Reshaping a minibinder for a Bacteroides DUF892 protein

An arginine stands on one of the target's helices, its charged tip at the end of a long hydrocarbon stalk, with leucine and isoleucine side chains nearby. It belongs to a largely helical site on a DUF892 family protein from Bacteroides, and the sequence used here may be just one domain of that protein.

The target sequence is: MDFIISCDLLTEKMDNYRATLSQEELNEISHNMNNVDFVLKLVKKAGVQNEINQIVEARERLNKSTKFSQLNSKEVDMLFYDYTKPAKHTVMLLKKREENTKEGCYEALLKELEMSYSTYYAMMALCDSEPIPALCQMSAETFLQKAKEIAAENYKNCMDKVRRVFL

The 86-residue starting binder is: MPRVVVERFDKRGRRVAAFYIPGYPESALVLALLMAYMRFIFSDPDDLVVFYAEDERGRRREAFRMTVRELKEFIFKLAREVRGEQ

Nothing here is measured in a lab: the structures are predicted, and each outcome is called from a computed interface score.

The binder meets the target mainly through two helices. The first runs from the target's Arg18, past Leu10 and Ile52, to that prominent arginine, Arg59. The second lies against the target's Val36, Leu40 and Val56. Each design alters the incumbent, the best binder so far, and all changes are written in the binder's numbering.

What happens with V30S and D44Y? The binder's Val30 nestles among the target's Leu10, Met14, Val43 and Ile52, while Asp44 sits in a loop without a lasting contact. Predicted binding is greatly reduced. The binder shifts, Ser30 only grazes the target's Leu10, Met14 and Met33, and Tyr44 finds no partner. A small hydroxyl is probably a poor substitute for valine in such oily surroundings, although the tyrosine may contribute too.

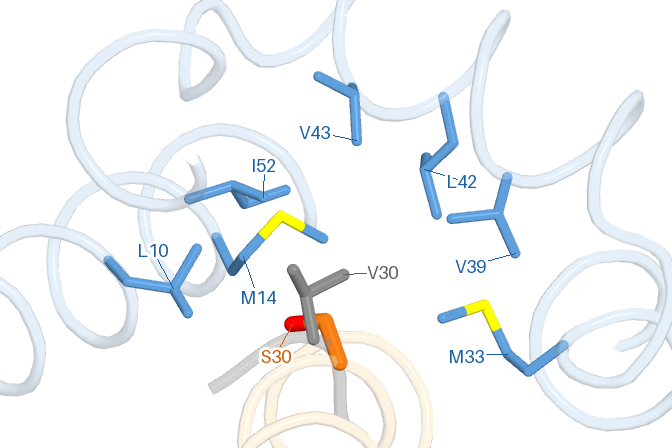
V30S near the target's Leu10, Met14, Val43 and Ile52, with the old side chain gray, the new one orange and target residues blue. These views use one predicted model apiece and draw its polar contacts as dashes; the discussion ignores those that don't recur across predictions.

How do R39F and E81F fare? Arg39, on the first helix, brushes the target's Met124 and Gln137, and Glu81, on the second, rests on its Leu40. Predicted binding is essentially unchanged, so the starting design stays. Phe39 now lies against the target's Phe80 and Thr84, and Phe81 against Leu40 and Lys44. The pose also moves, breaking the salt bridge from the binder's Lys77 to the target's Asp37, so gains and losses may cancel.

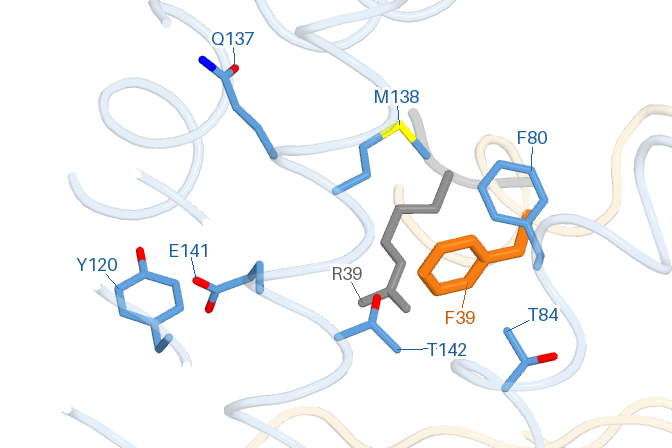
R39F with the target's Phe80, Thr84 and Gln137.

What about R39S with F64L? Arg39 has only those glancing contacts, while Phe64, on a binder strand, covers the target's Met33 and Asn34. This design is inferior by the score. Ser39 makes no steady contact, and Leu64 keeps the phenylalanine's partners. In the shifted pose, the binder's Val30 leaves the target's Met14, Val43 and Ile52. Trimming these side chains may loosen the fit, but their effects cannot be separated.

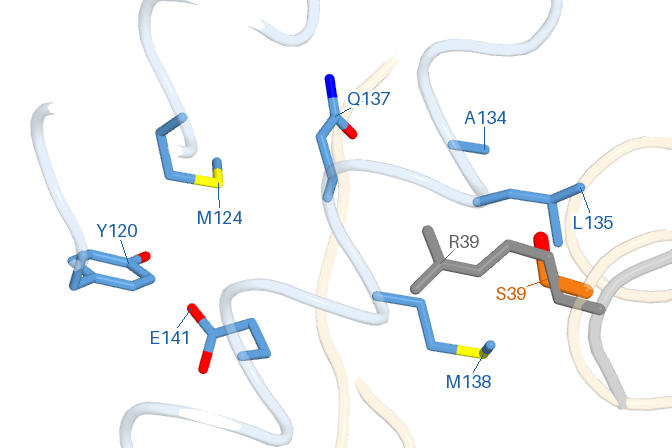
R39S with the target's Met124 and Gln137.

What do S27Y and A79M do? The binder's Ser27 fits against the target's Met14, Asp15 and Arg18, hydrogen bonding to Asp15, and Ala79 touches the target's Val56. The pair is expected to hurt badly. Tyr27 lies on Thr11 and Met14 with that hydrogen bond gone, while Met79 reaches Ile52 and Asn53 as well as Val56. The binder moves, and its Glu26 loses a hydrogen bond to the target's Ser30. Larger side chains at these close contacts plausibly push the helices out of place.

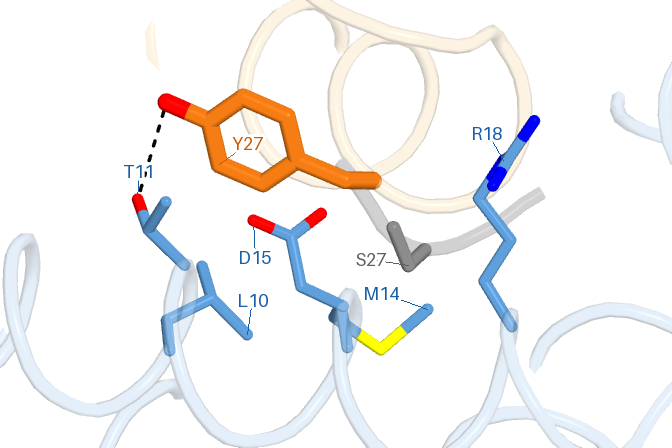
S27Y with the target's Thr11, Met14, Asp15 and Arg18.

Where do R15N and Y24W lead? Both are in binder loops, where Arg15 has no regular partner and Tyr24 leans on the target's Arg18. By the score, the design is about level with the incumbent, which stays. Despite a shift in pose, Trp24 still leans on Arg18, and Asn15 just skims the target's Ala87. Either aromatic ring seems able to lie against that arginine.

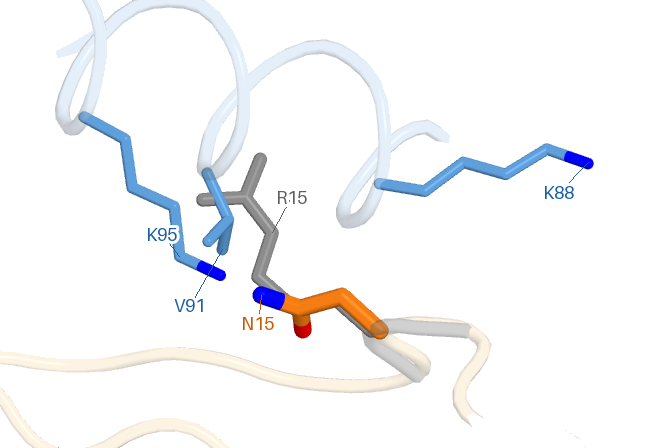
R15N near the target's Lys88, Val91 and Lys95, with the old binder superimposed on the new pose.

How does the binder respond to E26N and D44K? Its Glu26 forms a salt bridge with the target's Arg18, hydrogen bonds to Ser30 and touches Leu26 and Ile29, while Asp44 is unengaged. Predicted binding is reduced. In an altered pose, Asn26 keeps the packing and hydrogen bonds to Arg18, but the salt bridge and the Ser30 bond disappear. Lys44 has no steady contact. The likeliest reading is that a neutral amide suits the arginine less well than a carboxylate does.

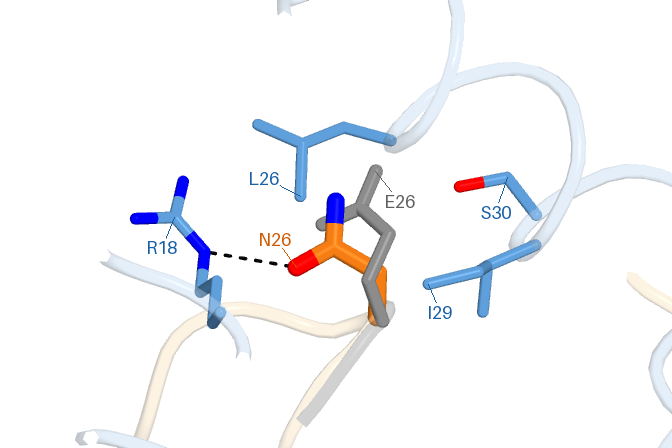
E26N with the target's Arg18, Leu26, Ile29 and Ser30, with the old binder superimposed on the new pose.

What comes of F42K and E81F? Phe42, in the loop after the first helix, rests on the target's Asn63, and Glu81 on its Leu40. This design is superior by the score and becomes the incumbent, carrying both changes forward. The binder settles differently, and Lys42 hydrogen bonds to the backbone of the target's Phe68, Ser69 and Leu71 while lying against Phe68 and Val76. Phe81 again spans Leu40 and Lys44.

A lysine's flexible chain can deliver its ammonium group to a cluster of backbone carbonyl oxygens, which a phenyl ring cannot hydrogen bond to. Since E81F earlier brought no net gain alongside R39F, Lys42 is the more tempting explanation, but neither change is tested alone.

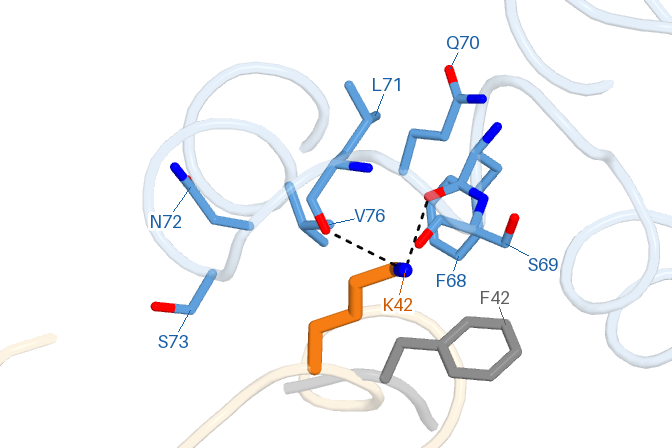
F42K with the target's Phe68, Ser69, Leu71 and Val76.

What is the effect of Y37L and S43A? The binder's Tyr37 lies against the target's Arg59, and Ser43 only grazes its Ser73. Predicted binding is improved, and both changes pass into the new incumbent. Leu37 and Ala43 keep those same partners. Elsewhere the binder's Pro25 gains a contact with the target's Met33, while contacts with Tyr83 and Thr84 are lost. Leucine may fit the arginine's stalk more comfortably, but the contacts do not clearly explain the gain.

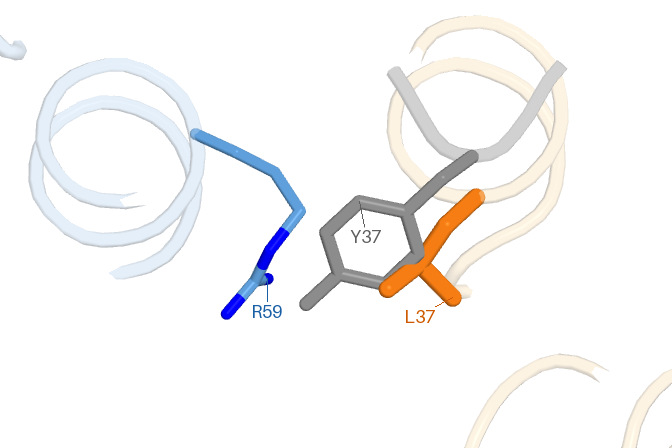
Y37L with the target's Arg59.

And L37Y with R60V? Leu37 rests on the target's Arg59, while the binder's Arg60 sits on a strand with no steady target contact. These changes are expected to hurt. The restored Tyr37 packs against Arg59 and even hydrogen bonds to it, and Val60 remains unengaged. Extra hydrogen bonds evidently do not guarantee a better prediction, though the loss could come from the valine.

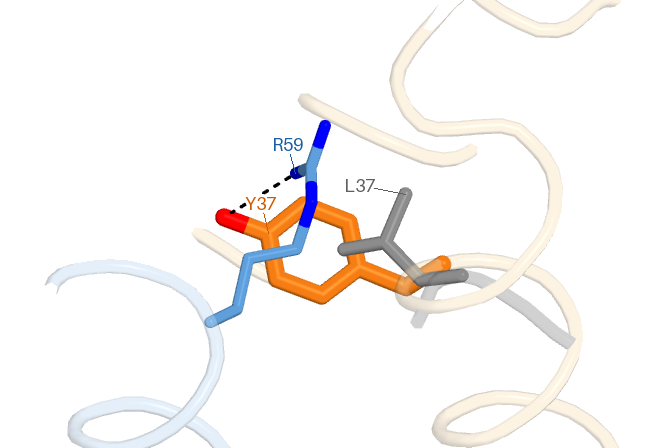
L37Y with the target's Arg59.

What if L37Y comes with R39F instead? In the incumbent, Leu37 touches the target's Arg59 and Arg39 lies on its Phe80. The design is inferior by the score. Tyr37 and Phe39 retain those partners, so the contacts offer little explanation. Two setbacks sharing Tyr37 do suggest that leucine is preferred here, although each includes another change.

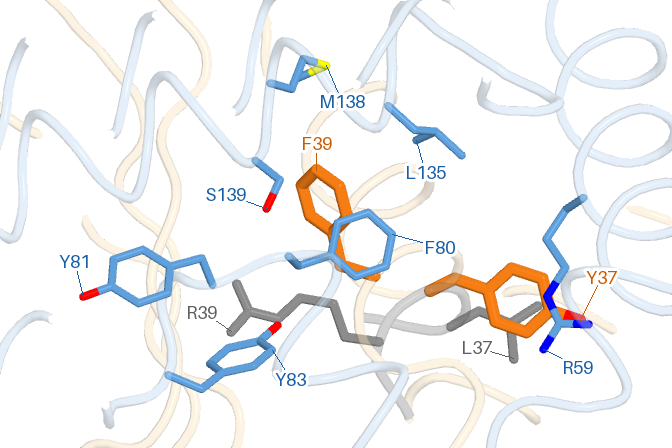
R39F and L37Y with the target's Arg59, Phe80, Tyr81 and Tyr83.

How do I41V and R60V turn out? Ile41, next to the binder's Lys42, sits against the target's Phe68, and Arg60 has no lasting partner. Predicted binding is sharply reduced. Val41 still reaches Phe68 and Val60 stays unengaged, but the pose changes. The shorter side chain may seat the loop less well. Alternatively, R60V, now present in two inferior designs, may disturb the binder itself.

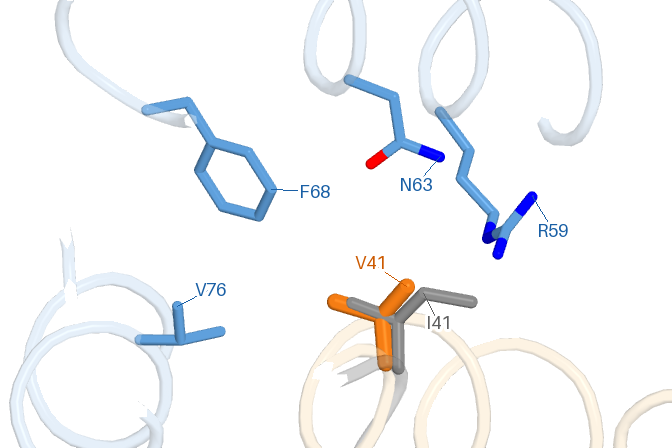
I41V with the target's Arg59, Asn63, Phe68 and Val76, with the old binder superimposed on the new pose.

What follows from L31Y and R39Y? The binder's Leu31 meets the target's Cys7 and Leu10, and Arg39 meets its Phe80. The result is far inferior by the score. Both tyrosines keep those partners, but the binder's Pro25 loses the target's Met33 and its Val30 loses Ile52. The binder's Lys72 also approaches the similarly charged Arg59 of the target. The rings may be too bulky for the first helix to sit closely.

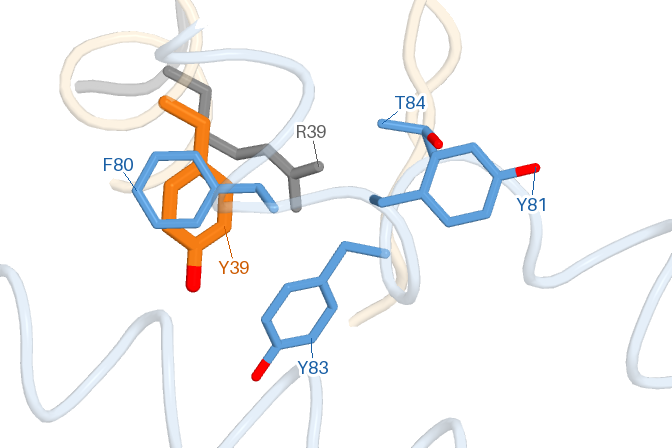
R39Y with the target's Phe80, Tyr81, Tyr83 and Thr84.

What do Y20E and L34W bring? Tyr20 lies on a binder strand without a steady target contact, and Leu34 fits against the target's Ile52 and Ile55. They are expected to hurt severely. The binder can no longer be placed with confidence, so no new contacts can be trusted. Tryptophan may overfill the leucine's space, or the glutamate may unsettle the binder's fold.

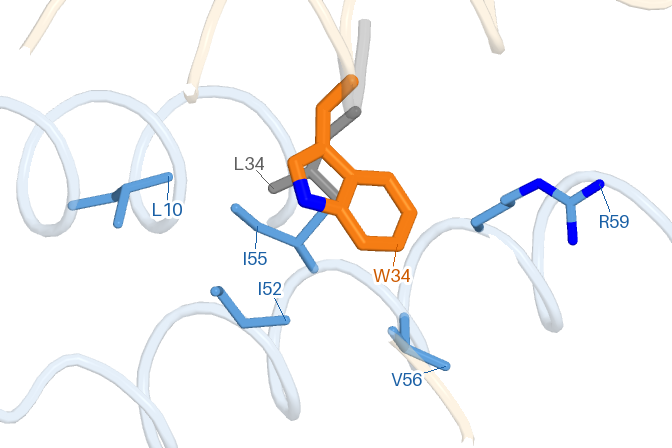
L34W, in an uncertain pose, with the target's Leu10, Ile52, Ile55 and Arg59.

How about A18D with R39S? The binder's Ala18 lightly touches the target's Thr84, and Arg39 rests on its Phe80. Predicted binding is much reduced. Asp18 contacts the target's Lys85, though without a salt bridge, and Ser39 merely brushes Val76, Asp77, Phe80 and Thr84. Serine is probably too short to replace the arginine's packing, and aspartate, a poor strand former, may add to the cost.

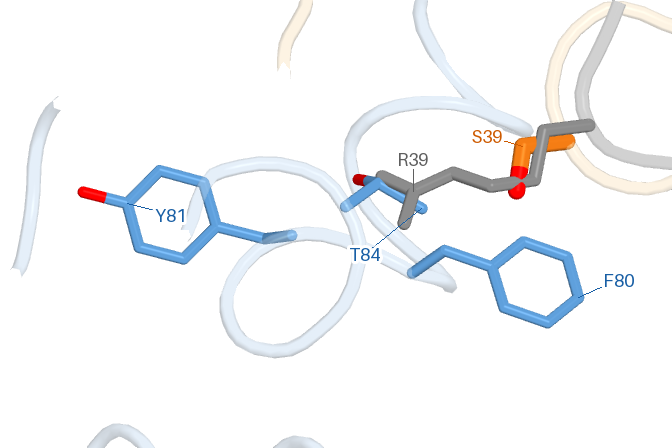
R39S with the target's Phe80, Tyr81 and Thr84.

What happens under K42D and F81E? Lys42 bonds to the backbone of the target's Phe68, Ser69 and Leu71, and Phe81 covers its Leu40 and Lys44. This design is markedly inferior by the score. Asp42 makes no steady contact, and Glu81 keeps only Leu40. The binder's Lys77 regains its salt bridge to the target's Asp37, and Arg39 replaces Arg8 as partner to the target's Asp77, without rescuing the design. A short, negative side chain cannot donate hydrogen bonds to carbonyls, which likely accounts for part of the drop.

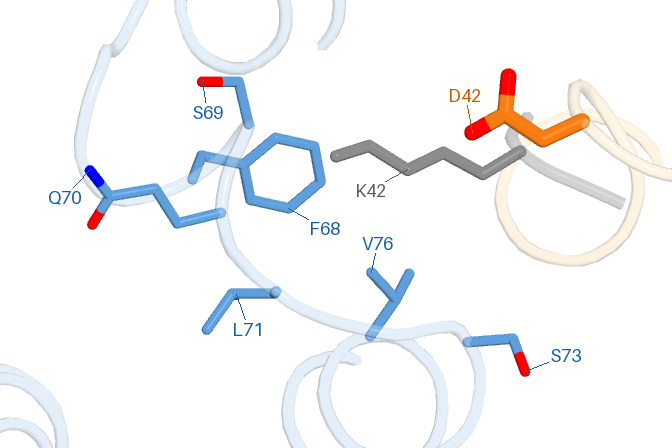
K42D with the target's Phe68, Ser69, Leu71 and Ser73.

The best design overall carries Y37L, F42K, S43A and E81F. It is superior to the start by the score, and its interface is predicted with confidence.

Its sequence is: MPRVVVERFDKRGRRVAAFYIPGYPESALVLALLMALMRFIKADPDDLVVFYAEDERGRRREAFRMTVRELKEFIFKLARFVRGEQ

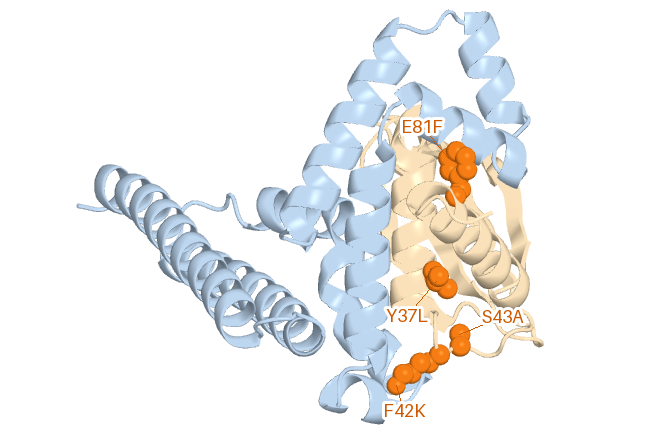
The final complex, with the target pale blue, the binder pale orange and side chains that differ from the start as orange spheres.

For this target, the predictions favor a first helix with moderately sized hydrophobic side chains: Val30, Leu31 and Leu34 against the target's Cys7, Leu10, Ile52 and Ile55, and Leu37 against its Arg59. At the start of that helix, they favor an acidic Glu26 and a small, polar Ser27 facing the target's Arg18 and Asp15. At the far end, they favor a long Arg39 on the target's Phe80, Ile41 on its Phe68, and Lys42 donating hydrogen bonds to the nearby backbone. On the second helix, the best design keeps hydrophobic Phe74, Leu78 and Phe81 along the target's Val36, Leu40 and Lys44.

The predictions argue against bulky rings at binder positions 27, 31 and 34, serine at 30 or 39, an acid at 42 and valine at 60. Because every change is tested with a partner, these preferences remain inferences from pairs.